# Reshaping an antibody against an archaeal prenyltransferase-type domain

The binder covers a mostly helical surface, edged by loops, on a prenyltransferase alpha-alpha toroid domain-containing protein from a Candidatus Bathyarchaeota archaeon.

Target sequence: MLLKETLDYVRACEKPYGGFTVVPNTSTPYMEHVYYGVSTLNLLGGRLKYPNQTTELVLKCQNANSGFARSDVGISTFEDTFYAVSILKTIEERWLFA

Starting antibody Fv: VH: QVQLQESGPGLVKPSETLSLTCTVSGGSISSGGYFWGWIRQPPGKGLEWIGSILPGGEATYNPSLKSRVTISVDTSKNQFSLKMNSMTAADTAVYYCARLNVPFSSGPGSFIPPAFDYWGQGTLVTVSS VL: QSALTQPPSVSGAPGQRVAISCTGSSANLGPRTYVHWYQQLPRTAPKLLIYGNNQRPSGVPDRFSGSQSGTSASLVITGLQPEDEADYFCQSSRGLFSKKVFGTGTKVTVL

Predicted structure:
Amino acid sequence: MLLKETLDYVRACEKPYGGFTVVPNTSTPYMEHVYYGVSTLNLLGGRLKYPNQTTELVLKCQNANSGFARSDVGISTFEDTFYAVSILKTIEERWLFA
Amino acid sequence: QVQLQESGPGLVKPSETLSLTCTVSGGSISSGGYFWGWIRQPPGKGLEWIGSILPGGEATYNPSLKSRVTISVDTSKNQFSLKMNSMTAADTAVYYCARLNVPFSSGPGSFIPPAFDYWGQGTLVTVSS
Amino acid sequence: QSALTQPPSVSGAPGQRVAISCTGSSANLGPRTYVHWYQQLPRTAPKLLIYGNNQRPSGVPDRFSGSQSGTSASLVITGLQPEDEADYFCQSSRGLFSKKVFGTGTKVTVL
């Protein structure tokens, strides 16, 4: 069952330049919030509004050592790398081919 | 501007393993989250995708070649590589390395898969005894 | 294993219009795929010409256009020029990690 109010809240966090913010009225999408936003939409049967922009944002967070950071400025971490790869696979598997 | 250059042997004996390296200059192989691919072209024939890799992620391969192909990345050398086992005369081709880039989309809800925007010059590999 | 089907050759006089078809099974070219086109001048590497069915990279003249409908895609060259004599390849893809399928290639000859 789709929880409409919860889906509306998650969608309010999705940004047209890609990603998700921690709350609707902030502007910086950090990798963990993008992961949780994508995962919540997937669980609720929703769809990304900006899949190209989110893909590009996530890819821009990759550093020279091949790991991913929480933003396009920062160090690579295991957690952010797991989040980044999970986001990219989910976008391809669930939303771009429906 | 990013440039790619293939290197490796031009002649391989049947049943042996091909090993090619692509050196990237003018940019980091890991920055920006690009995919990196290998494509081949038999003389006078068409293009065939071999496989692609996201540094820090997984490689994907042409299903018809997957059992004998490995692609890897060495970020310290700004290189990615192709190994292809059990070479035969049918594997004689020009081998290209190339970058896959996700094109910018201005429309919401639209996804355009990556395209090969920069290519190496290609290297001829002949399989002969 | 499978390739997209293109005519082996097409020809036209300078200033004319030529079209190159690209067809495949629905798994390789269909509603869930996008088509890119590459130009390969003699003895050179391929160059990206059209991406996402119909988008031109910077520097590609507007006489090149692309389209996709059903299991078919098309590249059209209007105002054909001598420098357009090359091989042209379509390539389909569904996403980031899915297979990339090239066409058989078309030689364009300028008469």

Numbering is sequential along each chain. Every structure and binding verdict here comes from computation, with nothing measured. Each variant is built on and compared with the parent, meaning the best design so far.

## Light-chain R94→V/L96→K

What this pair does, basically, is sharply reduce predicted binding. Light-chain L96 rests against target T55 and L88 and hydrogen-bonds to E92 through its backbone, while light-chain R94 has no steady contact. The variant has no reliable pose, perhaps because charged lysine suits that partly greasy site poorly.

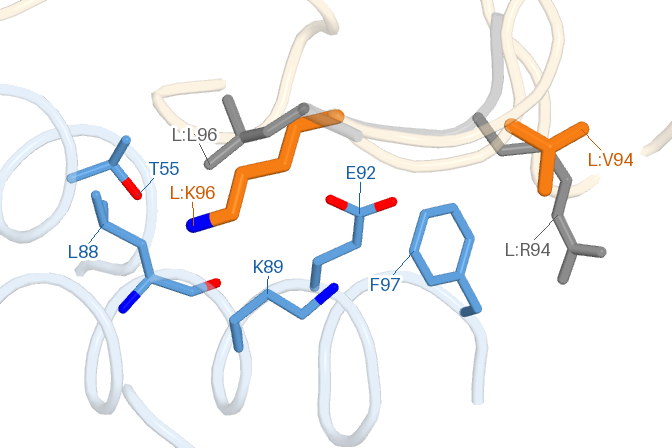
Light-chain R94→V/L96→K overlaid on the parent's pose near target T55, L88 and E92, with old side chains gray, new ones orange and target residues blue. In every panel, a dashed line is a polar contact in that particular model; the text counts only contacts that most of the models share.

## Heavy-chain P103→R / light-chain R94→V

After these replacements, the binder shows a large loss in predicted affinity. Neither original residue touches the target consistently, so the contacts don't explain why the model cannot place this variant convincingly.

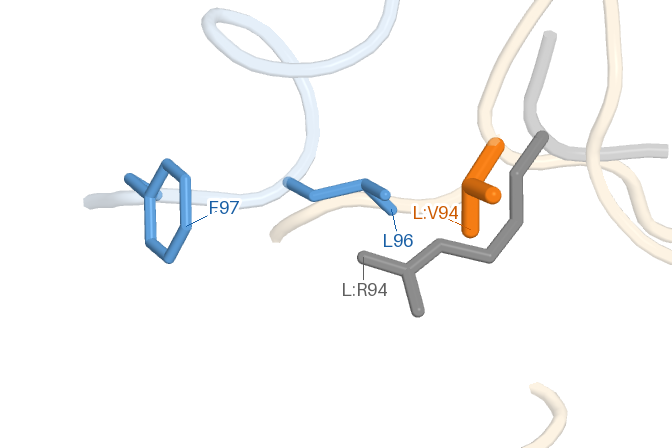
Light-chain R94→V beside target L96 and F97.

## Heavy-chain E58→R / light-chain L96→S

The computed call is far worse, with no dependable pose. Heavy-chain E58 grazes target K89, so arginine might bring like charges together. Serine is also too small to reproduce leucine's packing on target T55 and L88. Either could be responsible.

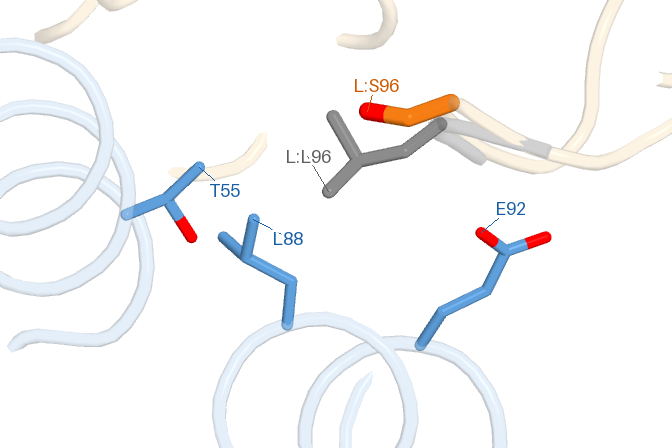
Light-chain L96→S overlaid on the parent's pose near target T55, L88 and E92.

## Heavy-chain I112→Q / light-chain L96→H

For this variant, the interface is predicted to bind far worse, again without a settled pose. Heavy-chain I112 bonds to target N52 through its backbone, which glutamine could in principle also do. Three polar substitutes for light-chain L96 have now fared badly, suggesting that leucine matters, though none was tested alone.

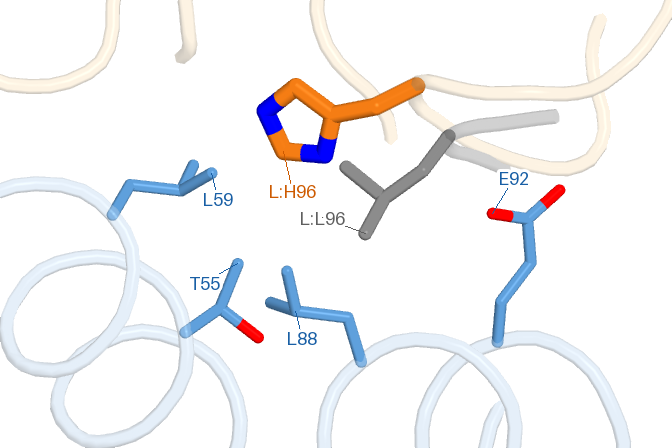
Light-chain L96→H among target T55, L59, L88 and E92.

## Heavy-chain G57→V/G109→F

The binder is now expected to bind the target more readily. Heavy-chain G57 had no steady contact, whereas valine nestles against target F68 and V85. Heavy-chain F109 keeps glycine's backbone hydrogen bond to target K49 and adds packing along R47, L48 and K49, although heavy-chain P108 leaves target Y50.

Both replacements plausibly help by burying nonpolar surface, which includes the carbon stems of arginine and lysine. Their shares can't be separated, and both carry forward into the new parent.

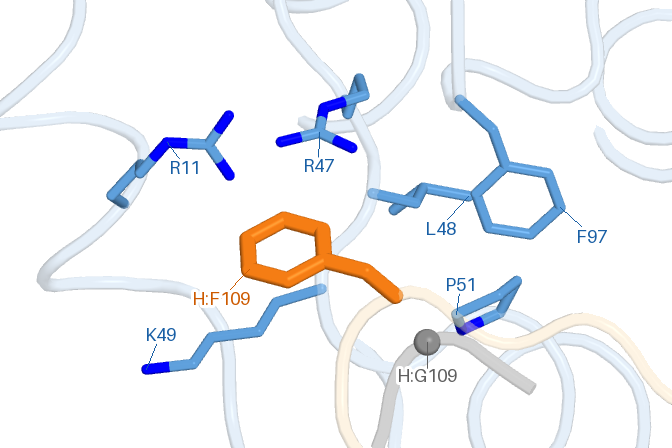
Heavy-chain G109→F near target R11, R47, L48 and K49.

## Light-chain R32→N/R94→V

Modeling suggests that the binder roughly retains its affinity. Light-chain position 32 only brushes target W95 and A98 with either side chain. Light-chain V94 trades arginine's glancing contact with target W95 for packing on target L96, without a net gain. The parent stays.

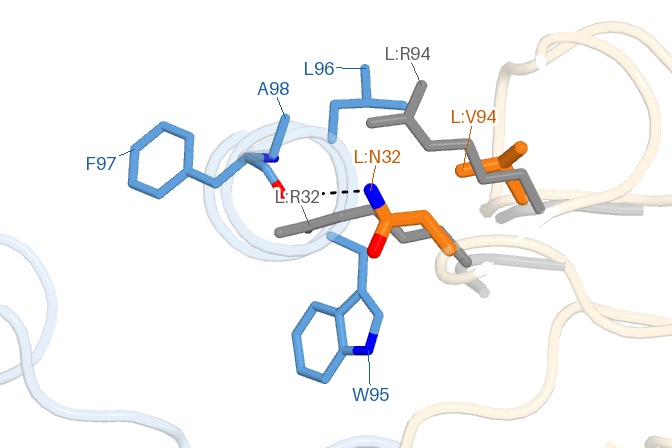
Light-chain R32→N/R94→V beside target W95, L96, F97 and A98.

## Heavy-chain S31→G/P55→S

These two leave predicted binding essentially as it was. Heavy-chain G31 turns a faint contact with target Q62 into a backbone hydrogen bond. Heavy-chain S55 keeps proline's bond to Q62 and adds one to target S66, while heavy-chain S30 reaches the target's N63 backbone. The new bonds may merely replace bonds to water, and the pair is dropped.

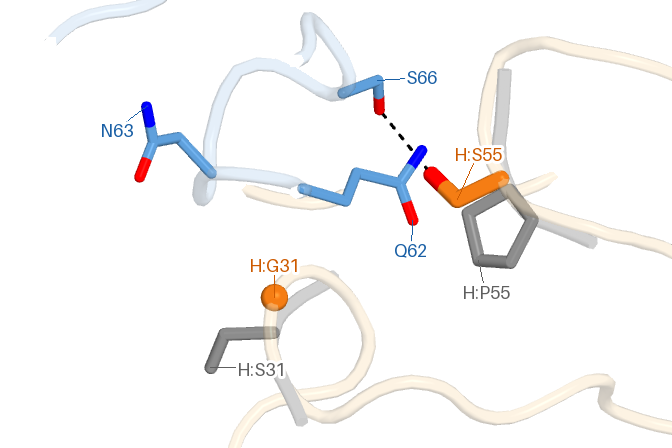
Heavy-chain S31→G/P55→S near target Q62, N63 and S66.

## Heavy-chain F111→I / light-chain G95→K

Predicted affinity falls far below the parent's, and no convincing pose emerges. Heavy-chain F111 lies against target P51 and I91, where isoleucine may be a poor stand-in for a broad ring. Light-chain G95 skims target E92 and may leave little room for a side chain, even an oppositely charged one.

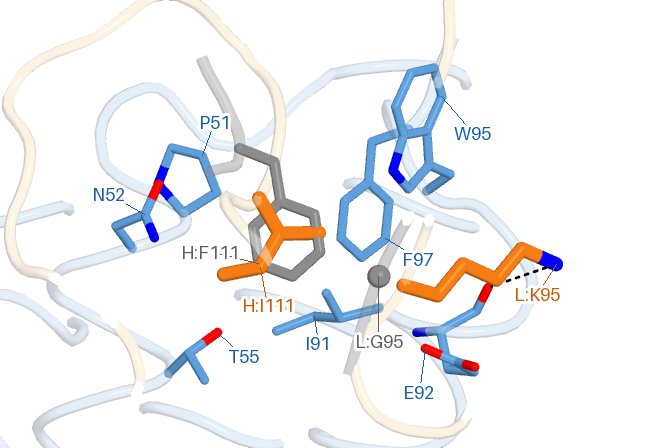
Heavy-chain F111→I and light-chain G95→K near target P51, I91, E92 and W95.

## Heavy-chain G56→S / light-chain G95→D

The prediction here is far worse, with the pose unresolved. The parent's glycines only graze the target, heavy-chain G56 at S66 and light-chain G95 at E92. Aspartate could repel E92, but lysine also appeared in a losing variant, so a need for glycine's small size or flexibility is the simpler inference.

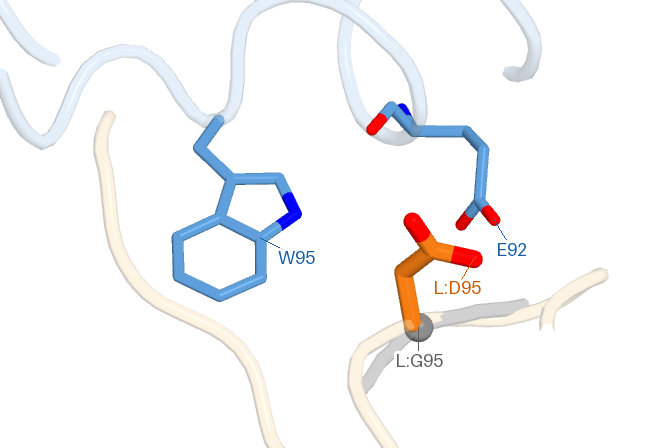
Light-chain G95→D overlaid on the parent's pose near target E92 and W95.

## Heavy-chain T60→I / light-chain R32→G

The modeled interface binds much as before. Heavy-chain position 60 makes no lasting contact either way. Light-chain G32 gives up arginine's faint contacts with target W95 and A98, while heavy-chain S31 picks up target N63. Both edited positions look peripheral, and the parent is unchanged.

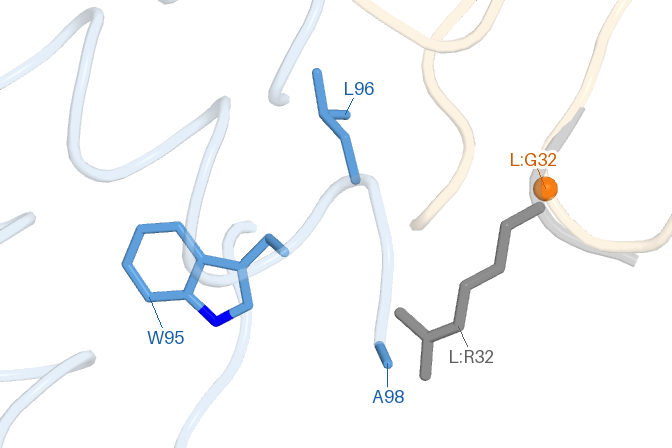
Light-chain R32→G near target W95, L96 and A98.

## Heavy-chain I29→S/P103→R

This binder is predicted to engage the target more readily. Heavy-chain P103 had a backbone hydrogen bond to target N52; arginine instead lies against target E56, a sensible charge match, although no salt bridge is modeled. Heavy-chain position 29 has no steady contact before or after.

Nearby, heavy-chain G33 gains a bond to target Q62 and heavy-chain T75 replaces S30 against target A64, while heavy-chain V102 and S105 lose packing. P103→R previously appeared in a far worse variant, so its value may depend on context, or S29 may contribute indirectly. Both replacements are kept.

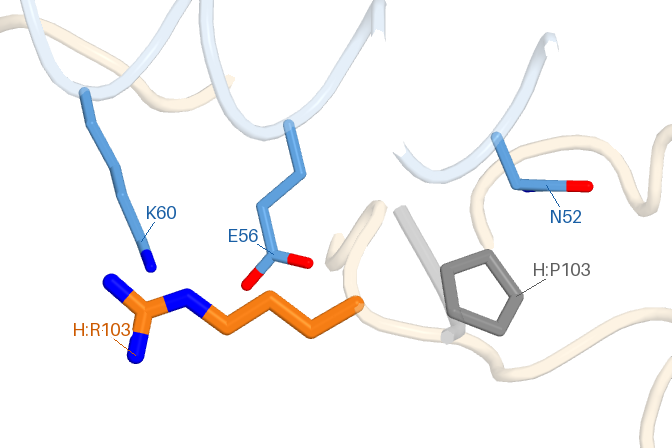
Heavy-chain P103→R near target N52, E56 and K60.

## Heavy-chain S30→M/P108→T

The model has the binder losing affinity. Heavy-chain T108 adds target Y50 to proline's contact with K49, but heavy-chain M30 loses serine's slight touch on target A64, and heavy-chain T75 leaves A64 too. That loss, or a floppier loop without proline, might outweigh the added packing.

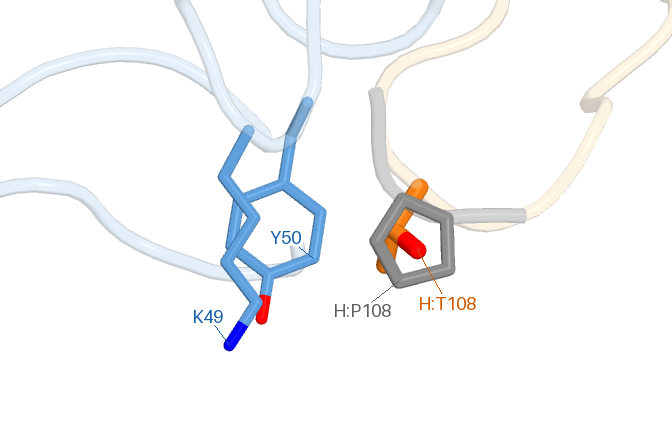
Heavy-chain P108→T beside target K49 and Y50.

## Light-chain Y34→S/R94→V

Together these boost predicted binding and become the new parent. Light-chain position 34 has no steady contact with either residue, and position 94 leans on target F97 as both arginine and valine. Heavy-chain V102 regains target T55, while light-chain F97 loses target K89. The contacts don't clearly explain the gain. Since R94→V has also appeared in neutral and losing variants, an indirect effect of removing the bulky tyrosine is possible but unproven.

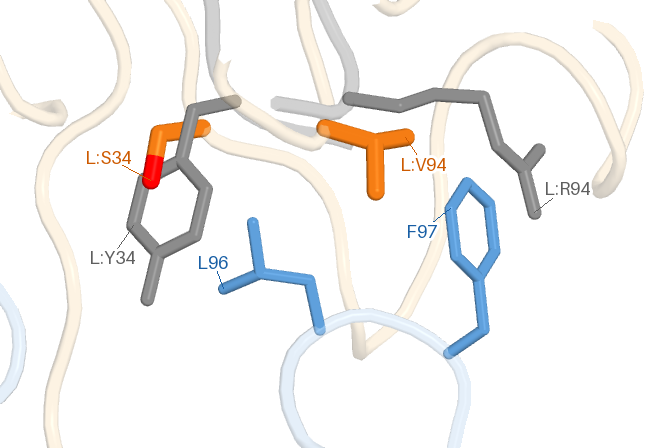
Light-chain Y34→S/R94→V near target L96 and F97.

## Heavy-chain F109→D/I112→H

Computed affinity drops relative to the parent. Both positions keep their backbone hydrogen bonds, to target K49 and N52 respectively, but aspartate loses the ring's packing on target R11, R47, L48 and K49. Heavy-chain S106 also loses its bond to N52, though light-chain F97 recovers target K89. Negative charge seems a poor substitute for bulk, even among basic neighbors.

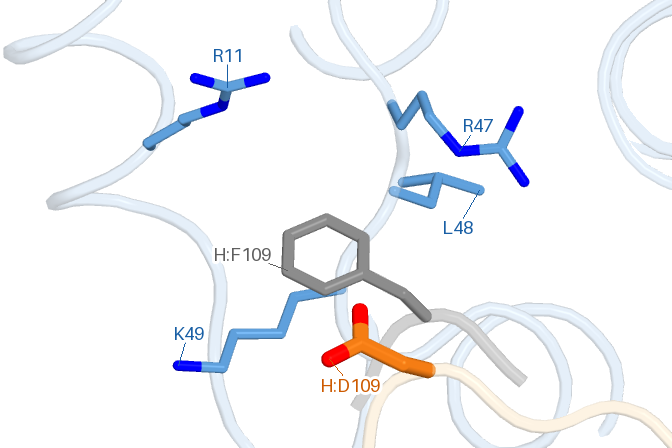
Heavy-chain F109→D near target R11, R47, L48 and K49.

## Heavy-chain G56→D/F109→Q

The modeled verdict is far worse. Heavy-chain D56 turns glycine's light touch on target S66 into packing and a hydrogen bond. Heavy-chain Q109, however, only skims target K49 and P51, losing both the ring's packing and the backbone bond. That is a likely cause, though both variants replacing heavy-chain G56 have also fared very badly.

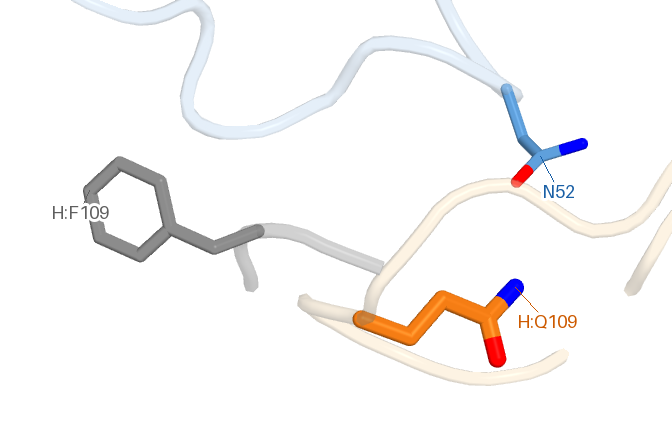
Heavy-chain F109→Q near target N52, with the parent overlaid on the new pose.

## The best design and what the predictions favor

The overall best carries heavy-chain I29→S/G57→V/P103→R/G109→F and light-chain Y34→S/R94→V. It is predicted to bind far better than the start, with moderate confidence in its interface.

Final sequence: VH: QVQLQESGPGLVKPSETLSLTCTVSGGSSSSGGYFWGWIRQPPGKGLEWIGSILPGVEATYNPSLKSRVTISVDTSKNQFSLKMNSMTAADTAVYYCARLNVRFSSGPFSFIPPAFDYWGQGTLVTVSS VL: QSALTQPPSVSGAPGQRVAISCTGSSANLGPRTSVHWYQQLPRTAPKLLIYGNNQRPSGVPDRFSGSQSGTSASLVITGLQPEDEADYFCQSSVGLFSKKVFGTGTKVTVL

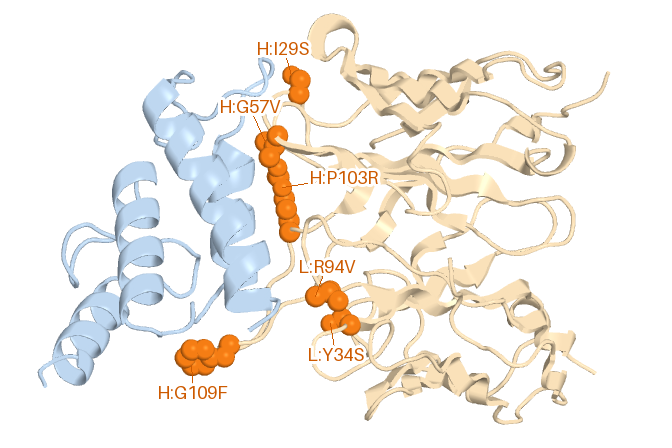
The whole final complex, with the target pale blue, the binder pale orange and side chains that differ from the start as orange spheres.

The predictions favor nonpolar side chains on several patches. On the heavy chain, that means an aromatic ring at 109 against target R11 and R47–K49, valine at 57 against target F68 and V85, and F111 against target P51, N52 and L96. On the light chain, L96 and F97 cover target T55, L88 and E92.

Backbone hydrogen bonds from the binder to target K49, N52, Q62 and E92 accompany that packing. Heavy-chain E58 forms a salt bridge with target K89, and heavy-chain R103 sits against target E56.

The modeled results argue against polar replacements at light-chain 96 or heavy-chain 109, and against adding side chains at light-chain G95 or heavy-chain G56. Extra hydrogen bonds around target Q62 and S66 bring no predicted gain in the variants tried. All replacements came in pairs, so each single-position preference remains an inference.